Substitutions in a minibinder against a Coxiella RNA pyrophosphohydrolase

The target is the Nudix hydrolase domain of RNA pyrophosphohydrolase from Coxiella burnetii.

Target sequence: GFRLGVGMVIMNRQGELLWGRRVGNPDAWQFPQGGLLPNETLREALNRELDEEVGLSPHDVIYLRETRQWISYRLPKKFRRPEHRGPVCIGQRQKWFLLQFTGKDDAISLDHCSQPEFDQWRWVDYWYPVDHVVEFKRDVYQKVLT

Starting binder sequence: MVEWVSESPEDDRLYARAAALSRRALRLGQEALRDGRRRSARRKLRKMGRIERALRRAKRRLERNGSVDALAVRAQISGLQRQKRRVAAASQ

Predicted starting complex, target first:
Amino acid sequence: GFRLGVGMVIMNRQGELLWGRRVGNPDAWQFPQGGLLPNETLREALNRELDEEVGLSPHDVIYLRETRQWISYRLPKKFRRPEHRGPVCIGQRQKWFLLQFTGKDDAISLDHCSQPEFDQWRWVDYWYPVDHVVEFKRDVYQKVLT
Amino acid sequence: MVEWVSESPEDDRLYARAAALSRRALRLGQEALRDGRRRSARRKLRKMGRIERALRRAKRRLERNGSVDALAVRAQISGLQRQKRRVAAASQ
Repeated sequence: GFRLGVGMVIMNRQGELLWGRRVGNPDAWQFPQGGLLPNETLREALNRELDEEVGLSPHDVIYLRETRQWISYRLPKKFRRPEHRGPVCIGQRQKWFLLQFTGKDDAISLDHCSQPEFDQWRWVDYWYPVDHVVEFKRDVYQKVLT
Repeated sequence: MVEWVSESPEDDRLYARAAALSRRALRLGQEALRDGRRRSARRKLRKMGRIERALRRAKRRLERNGSVDALAVRAQISGLQRQKRRVAAASQ
């Protein structure tokens, strides 16, 4: 089935977007995202992922918008778990949030949890991610940013 | 089209218009960079310029409403300006 989650577009006062490089996957950069835990609301998942992935609290951001629809994409077969080794995830279904970062850059921390998602981060131009995210996510990112 | 929502129906409509304009401008820029031919790029740059003016009108409307959405539209405009420069440079 589809894994439920949240994604976040974090924009600074200059209109640039937070862009993170995934640990263990050279040159794999993306927006912060993560799955829902059992009994989590969307806002609880958003706030948890904000802290875990980029070290920010709700006081560091202003919530601007969320998507009305769930946005789905399928994983290419090579990224799926073998069927006999547990639940098969054929894709992801995500709600996306647009947030304005209001803190100083030194509030961003990639080592705020024991298993970091990212090992580098940087601010990028608004349209940069559509051209630089992995191909199977490009349609989703185009939908999210336009 | 993804629908972004807030507490203001007018701001939702303005934001949706800006999103649609940005999507069209993104496609024009990508097509121009793939094509690389000078005459085609000039035509697409003119279309992107018209879109930029429409985005600025939407941004001003959001500003008058006191909406923080204006920041997101400003970011879209800045990205469009950068993409126009890339298209112009690639087609020289």

Every structure here is a prediction, and every effect on binding is computed from those structures rather than measured.

Q: Assume we introduce A75R into the binder. Is binding predicted to drop?

A: Yes, it is predicted to drop steeply. A75, on the binder's third helix, rests its methyl group against the target's G15 and Y126. With arginine there, the binder cannot be placed reliably, probably because a long, charged side chain does not fit so close a contact. The starting design remains the parent sequence, the best so far and the one we build on.

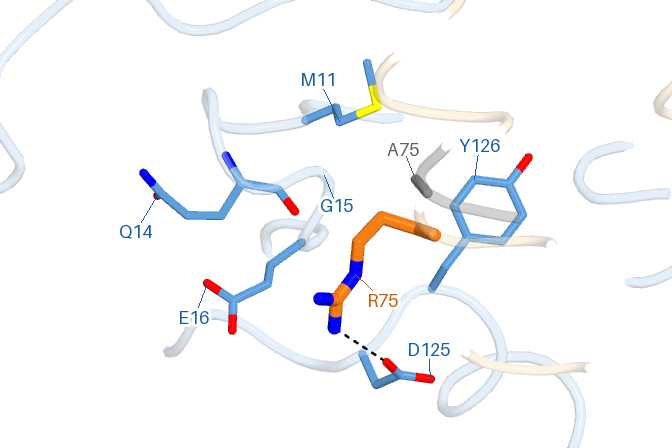
A75R is shown with the old side chain in gray, the new one in orange, and target residues including M11, G15 and Y126 in blue. Dashes in these pictures mark polar contacts in a single prediction; a bond that most other predictions lack is treated as absent in the text.

Q: Were the binder to carry G79K, how would it fare against the parent sequence?

A: Far worse, by prediction. G79 lies one turn further along the third helix and just grazes the target's D125 and W127. The lysine variant has no dependable docking position, which suggests that the helix needs the clearance glycine provides. We keep G79.

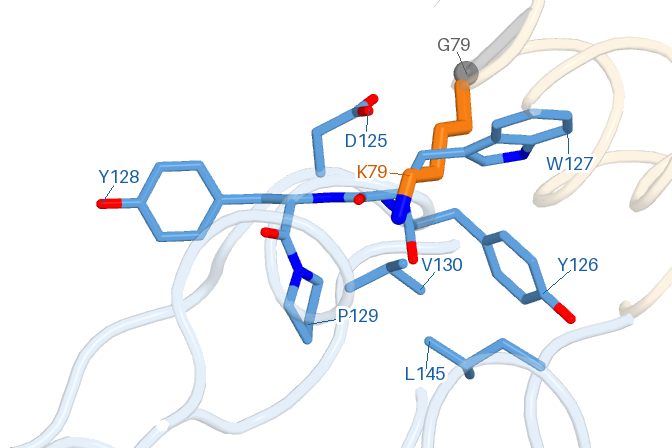
G79K is overlaid on the parent's pose, near target residues D125, Y126, W127 and Y128.

Q: How would G79L change the binder's engagement with the target?

A: It weakens the predicted engagement, so glycine stays. The loss is smaller than with lysine, but the binder's placement is again uncertain. Since leucine is uncharged, bulk beside the target's D125 and W127 is probably part of the trouble.

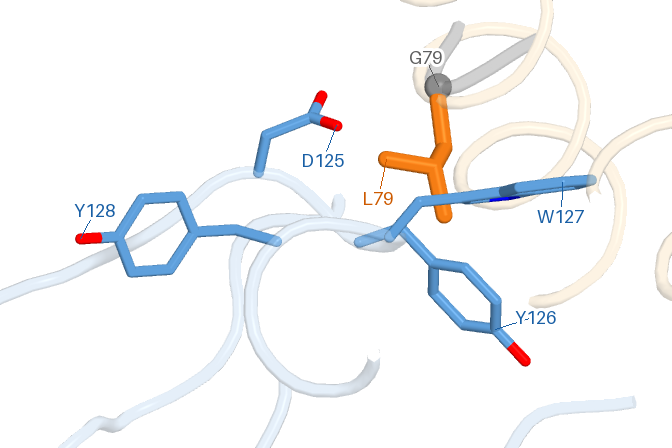
G79L is overlaid on the parent's pose, with target residues D125 through Y128.

Q: If you tried A19E, what would you anticipate for binding?

A: A large predicted decline. A19, on the binder's first helix, lightly brushes the target's T146, and with glutamate no trustworthy complex emerges. A larger side chain may crowd this spot, and a carboxylate is costly to bury without a partner. The substitution is dropped.

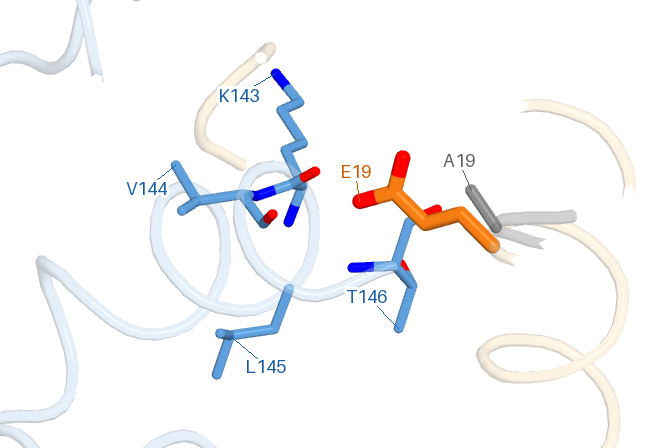
A19E is superimposed on the parent's pose, beside target residues K143 through T146.

Q: Suppose the next step is L26K. Should we expect binding to fall?

A: Yes, it is predicted to fall. L26, on the first helix, lies against the target's W127, V130 and Q142. Lysine leaves the binding arrangement unresolved, plausibly because its charge suits this largely nonpolar patch poorly. The parent sequence stands.

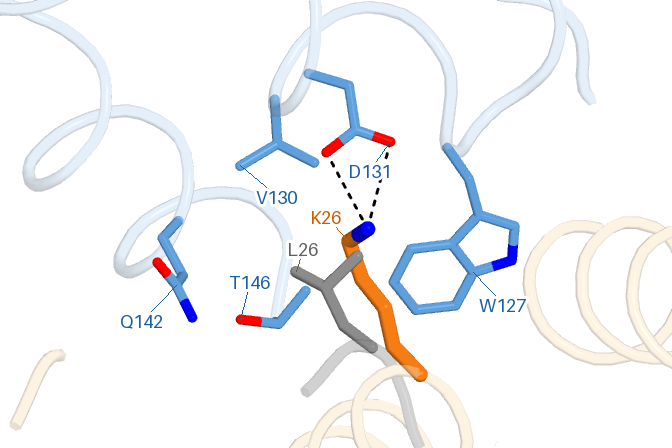
L26K is shown with target residues including W127, V130 and Q142.

Q: With Q76M, how would the binder compare with the parent sequence?

A: It is predicted to do worse. On the third helix, Q76 both leans on and hydrogen bonds to the target's Y126, and it makes a backbone hydrogen bond with W127. The variant gives no reliable complex to inspect, but methionine has similar reach and no amide, so a lost side-chain hydrogen bond is a reasonable guess. We keep Q76.

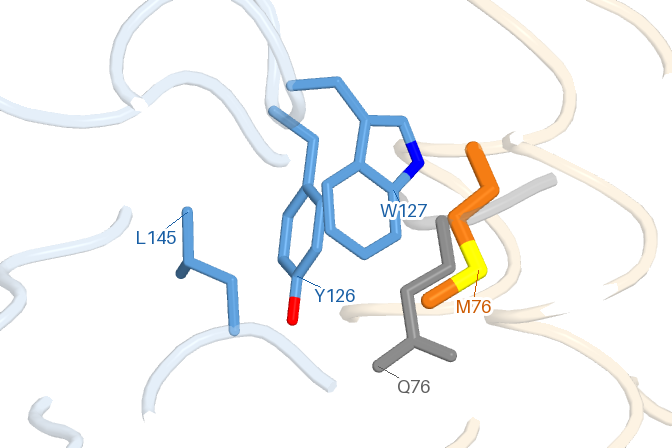
Q76M appears beside target residues Y126, W127 and L145.

Q: What would S6V do to engagement?

A: It leaves the computed engagement about the same. S6, in the binder's opening loop, touches the target's R65, whereas valine finds no lasting partner. The binder shifts, so that its W4 gains the target's R43 and Y63 while its V2 loses T67, I71 and K143. These changes may cancel, and the substitution is not carried forward.

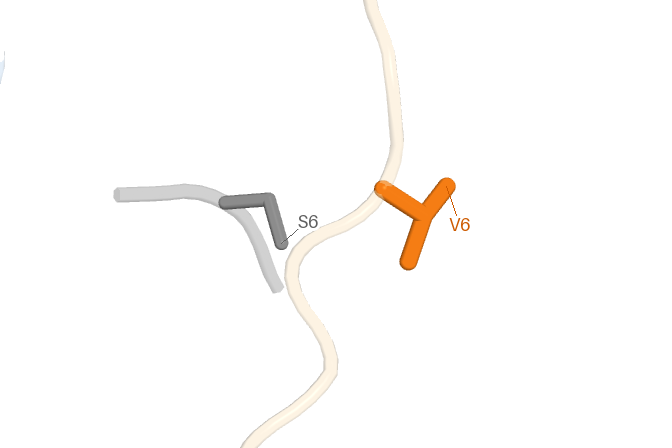
S6V is shown with the old binder laid onto the new pose and no target residue near enough to draw.

Q: What outcome would you anticipate from S22L?

A: Essentially no change in predicted binding. S22, on the first helix, sits against the target's W127, and leucine keeps that contact while also reaching T146. Elsewhere the binder's L26, L71 and A75 lose touch with the target's Q142, Q100 and G15, respectively, perhaps offsetting the gain. Serine stays.

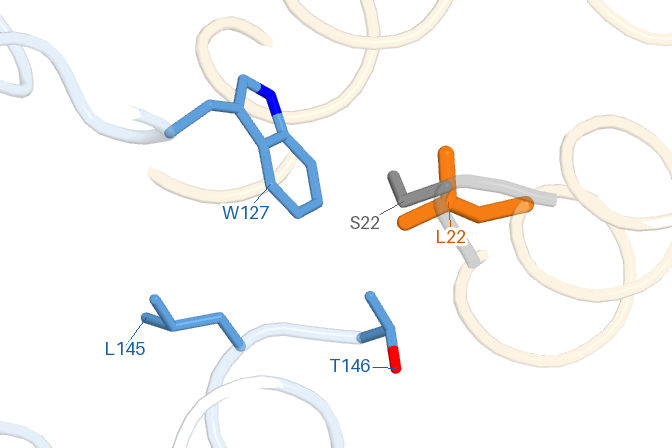
S22L is shown with target residues W127, L145 and T146.

Q: Assume G79Y were introduced. Is binding predicted to drop?

A: Yes, the predicted drop is large. Where glycine skimmed the target's D125 and W127, tyrosine yields no credible placement. Charged, aliphatic and aromatic replacements have all lost ground here, which points to a shortage of room. We again keep G79.

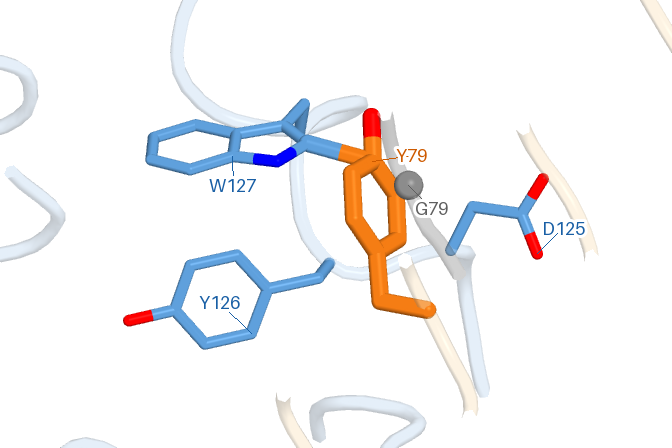
G79Y appears with target residues D125, Y126 and W127.

Q: Were the binder to carry A19T, how would it fare?

A: It is predicted to fare worse than the parent sequence, though less badly than with glutamate. Alanine's glancing contact with the target's T146 gives way to an uncertain complex. Even a modest, neutral enlargement seems unwelcome, and threonine's branching may also strain the helix. A19 stays.

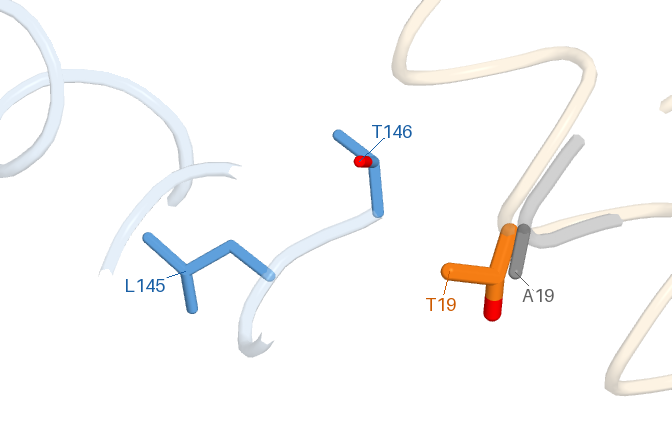
A19T is overlaid on the parent's pose, next to target residues L145 and T146.

Q: How would S78L change engagement with the target?

A: It strengthens the predicted engagement. S78, on the third helix, has no consistent partner, while leucine just reaches the target's Q14, G15 and D125. Such light contacts hardly explain the gain, though leucine's greater preference for helices may contribute. S78L joins the parent sequence.

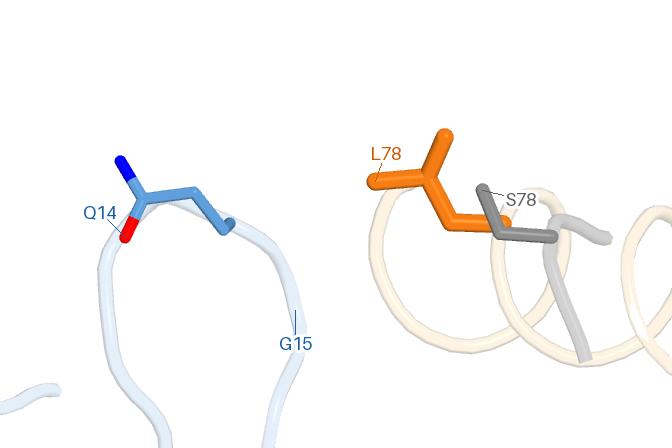
S78L is shown beside target residues Q14 and G15.

Q: If you tried R74S on this new parent, what would you expect?

A: Essentially no change in computed binding. Here R74, on the third helix, hydrogen bonds to the backbone of the target's R13. Serine gives that up, while the binder's V5 picks up contact with the target's E66. The arginine's bond appears dispensable, but removing it brings no advantage, so R74 stays.

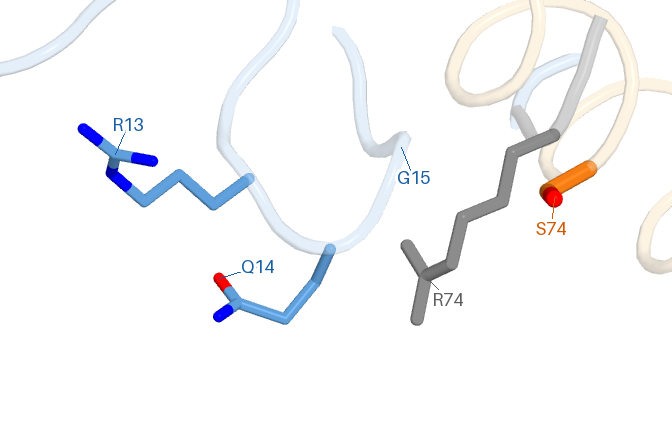
R74S appears with target residues R13, Q14 and G15.

Q: Suppose we introduce L26Y. Is binding predicted to fall?

A: No, it is predicted to rise sharply. In this parent, L26 contacts the target's W127 and V130, while tyrosine lies against W127 and Y128. The binder also shifts. Its Y15 gains hydrogen bonds to the target's Y126 and the backbone of L145, along with contact with T146. In exchange, its D11 and D12 lose their bonds to the target's R65, and its E3 loses one to Q69.

An aromatic ring plausibly suits these aromatic neighbors better than leucine or lysine does, although we cannot separate that effect from the repositioning. The parent sequence now carries L26Y/S78L.

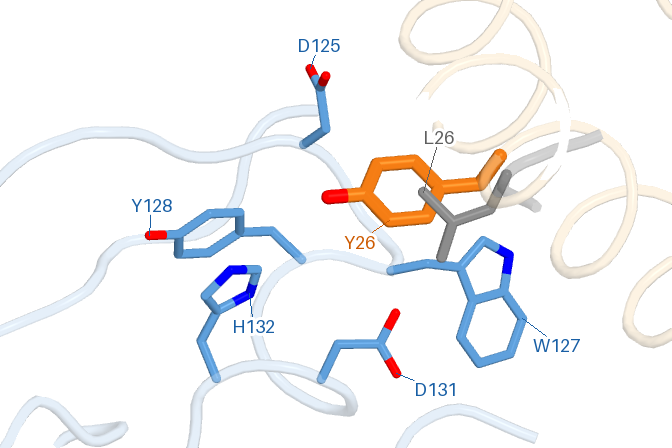
L26Y is shown with the old binder laid onto the new pose, near target residues W127, Y128 and D131.

Q: With S22V added, how would the binder compare with that parent?

A: Far worse, the prediction says. S22 now hydrogen bonds to the target's W127, and valine can only rest against it. The binder moves again, and its Y15 loses the new contacts with the target's Y126, L145 and T146, while its D12 regains the salt bridge to R65. Leucine was tolerated here earlier, when serine made no such bond, so the hydroxyl seems to matter specifically in the arrangement that came with Y26. We keep S22.

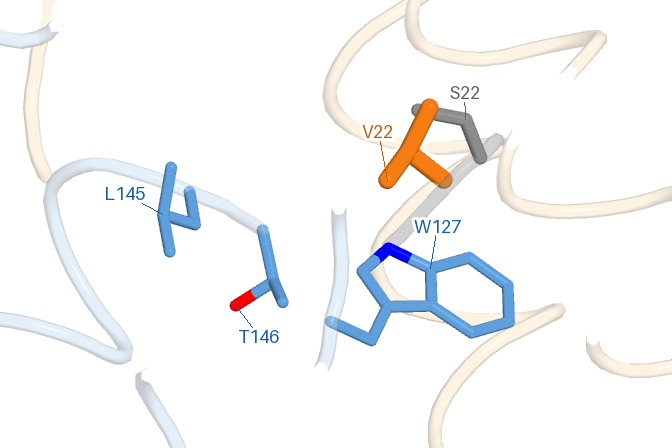
S22V is shown with the old binder laid onto the new pose, beside target residues W127, L145 and T146.

Q: What would D69H do to engagement?

A: It strengthens the modelled engagement. D69, on the third helix, forms a salt bridge with the target's R65, whereas histidine hydrogen bonds to that arginine and lies against it. The binder's Y15 also gains contact with R65, its A19 meets T146, and its E3 recovers the backbone hydrogen bond to Q69. A snug polar contact may be worth more here than a charge pair. D69H is carried forward.

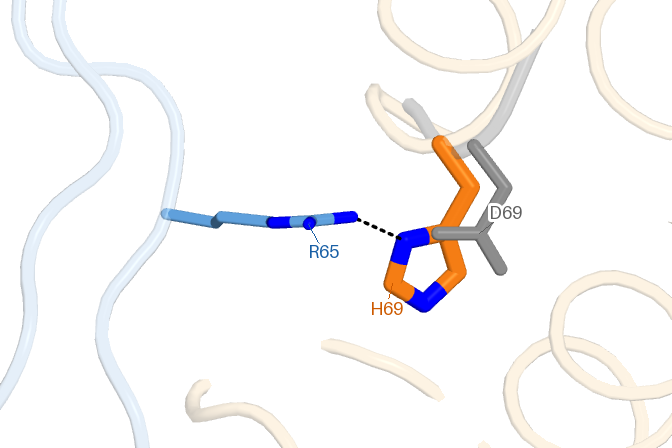
D69H appears beside target residue R65.

Q: If the step were V68A, what would you anticipate?

A: Essentially no change in predicted binding. V68, on the third helix, only skims the target's L64 and R65, and alanine settles against L64. Valine's extra methyl groups apparently add little. The parent sequence is unchanged.

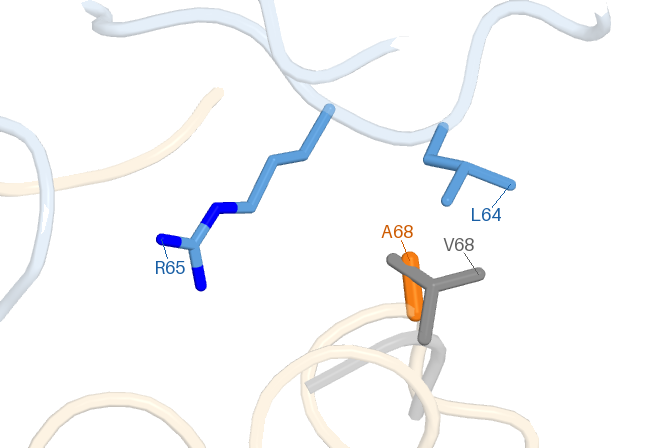
V68A is shown with target residues L64 and R65.

The best design overall carries L26Y/D69H/S78L. It is predicted to bind far better than the starting design, and its interface is modelled with confidence.

Final binder sequence: MVEWVSESPEDDRLYARAAALSRRAYRLGQEALRDGRRRSARRKLRKMGRIERALRRAKRRLERNGSVHALAVRAQILGLQRQKRRVAAASQ

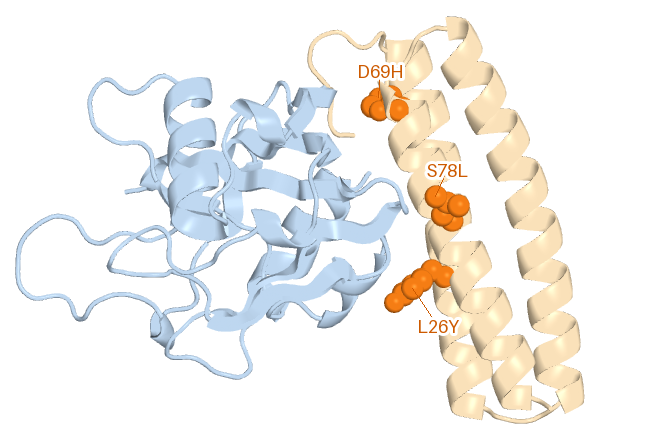
The whole final complex shows the target in pale blue and the binder in pale orange, with the L26Y/D69H/S78L side chains as orange spheres.

What, then, does this target want from a binder? The predictions favor covering its aromatic stretch of Y126, W127 and Y128 with a mix of rings and hydrogen-bonding groups. On the binder, that means tyrosine at 26, serine at 22 alongside it, and glutamine at 76, with Y15 bonding to the target's Y126. They also favor histidine over aspartate at binder position 69, facing the target's R65, and leucine over serine at 78, beside the target's Q14.

In the final model, the binder's V2 through V5 run along the target's R65 through Q69, and its R23, R82 and R86 form salt bridges, the first with the target's D131 and the others with D125. No step tests those contacts. Binder positions 6, 68 and 74 each tolerate the one substitution tried.

The predictions favor keeping the binder's A19, A75 and G79 small. They argue against bulk or charge at those sites, lysine at 26, methionine at 76, and trading serine for valine at 22 once it bonds to the target's W127.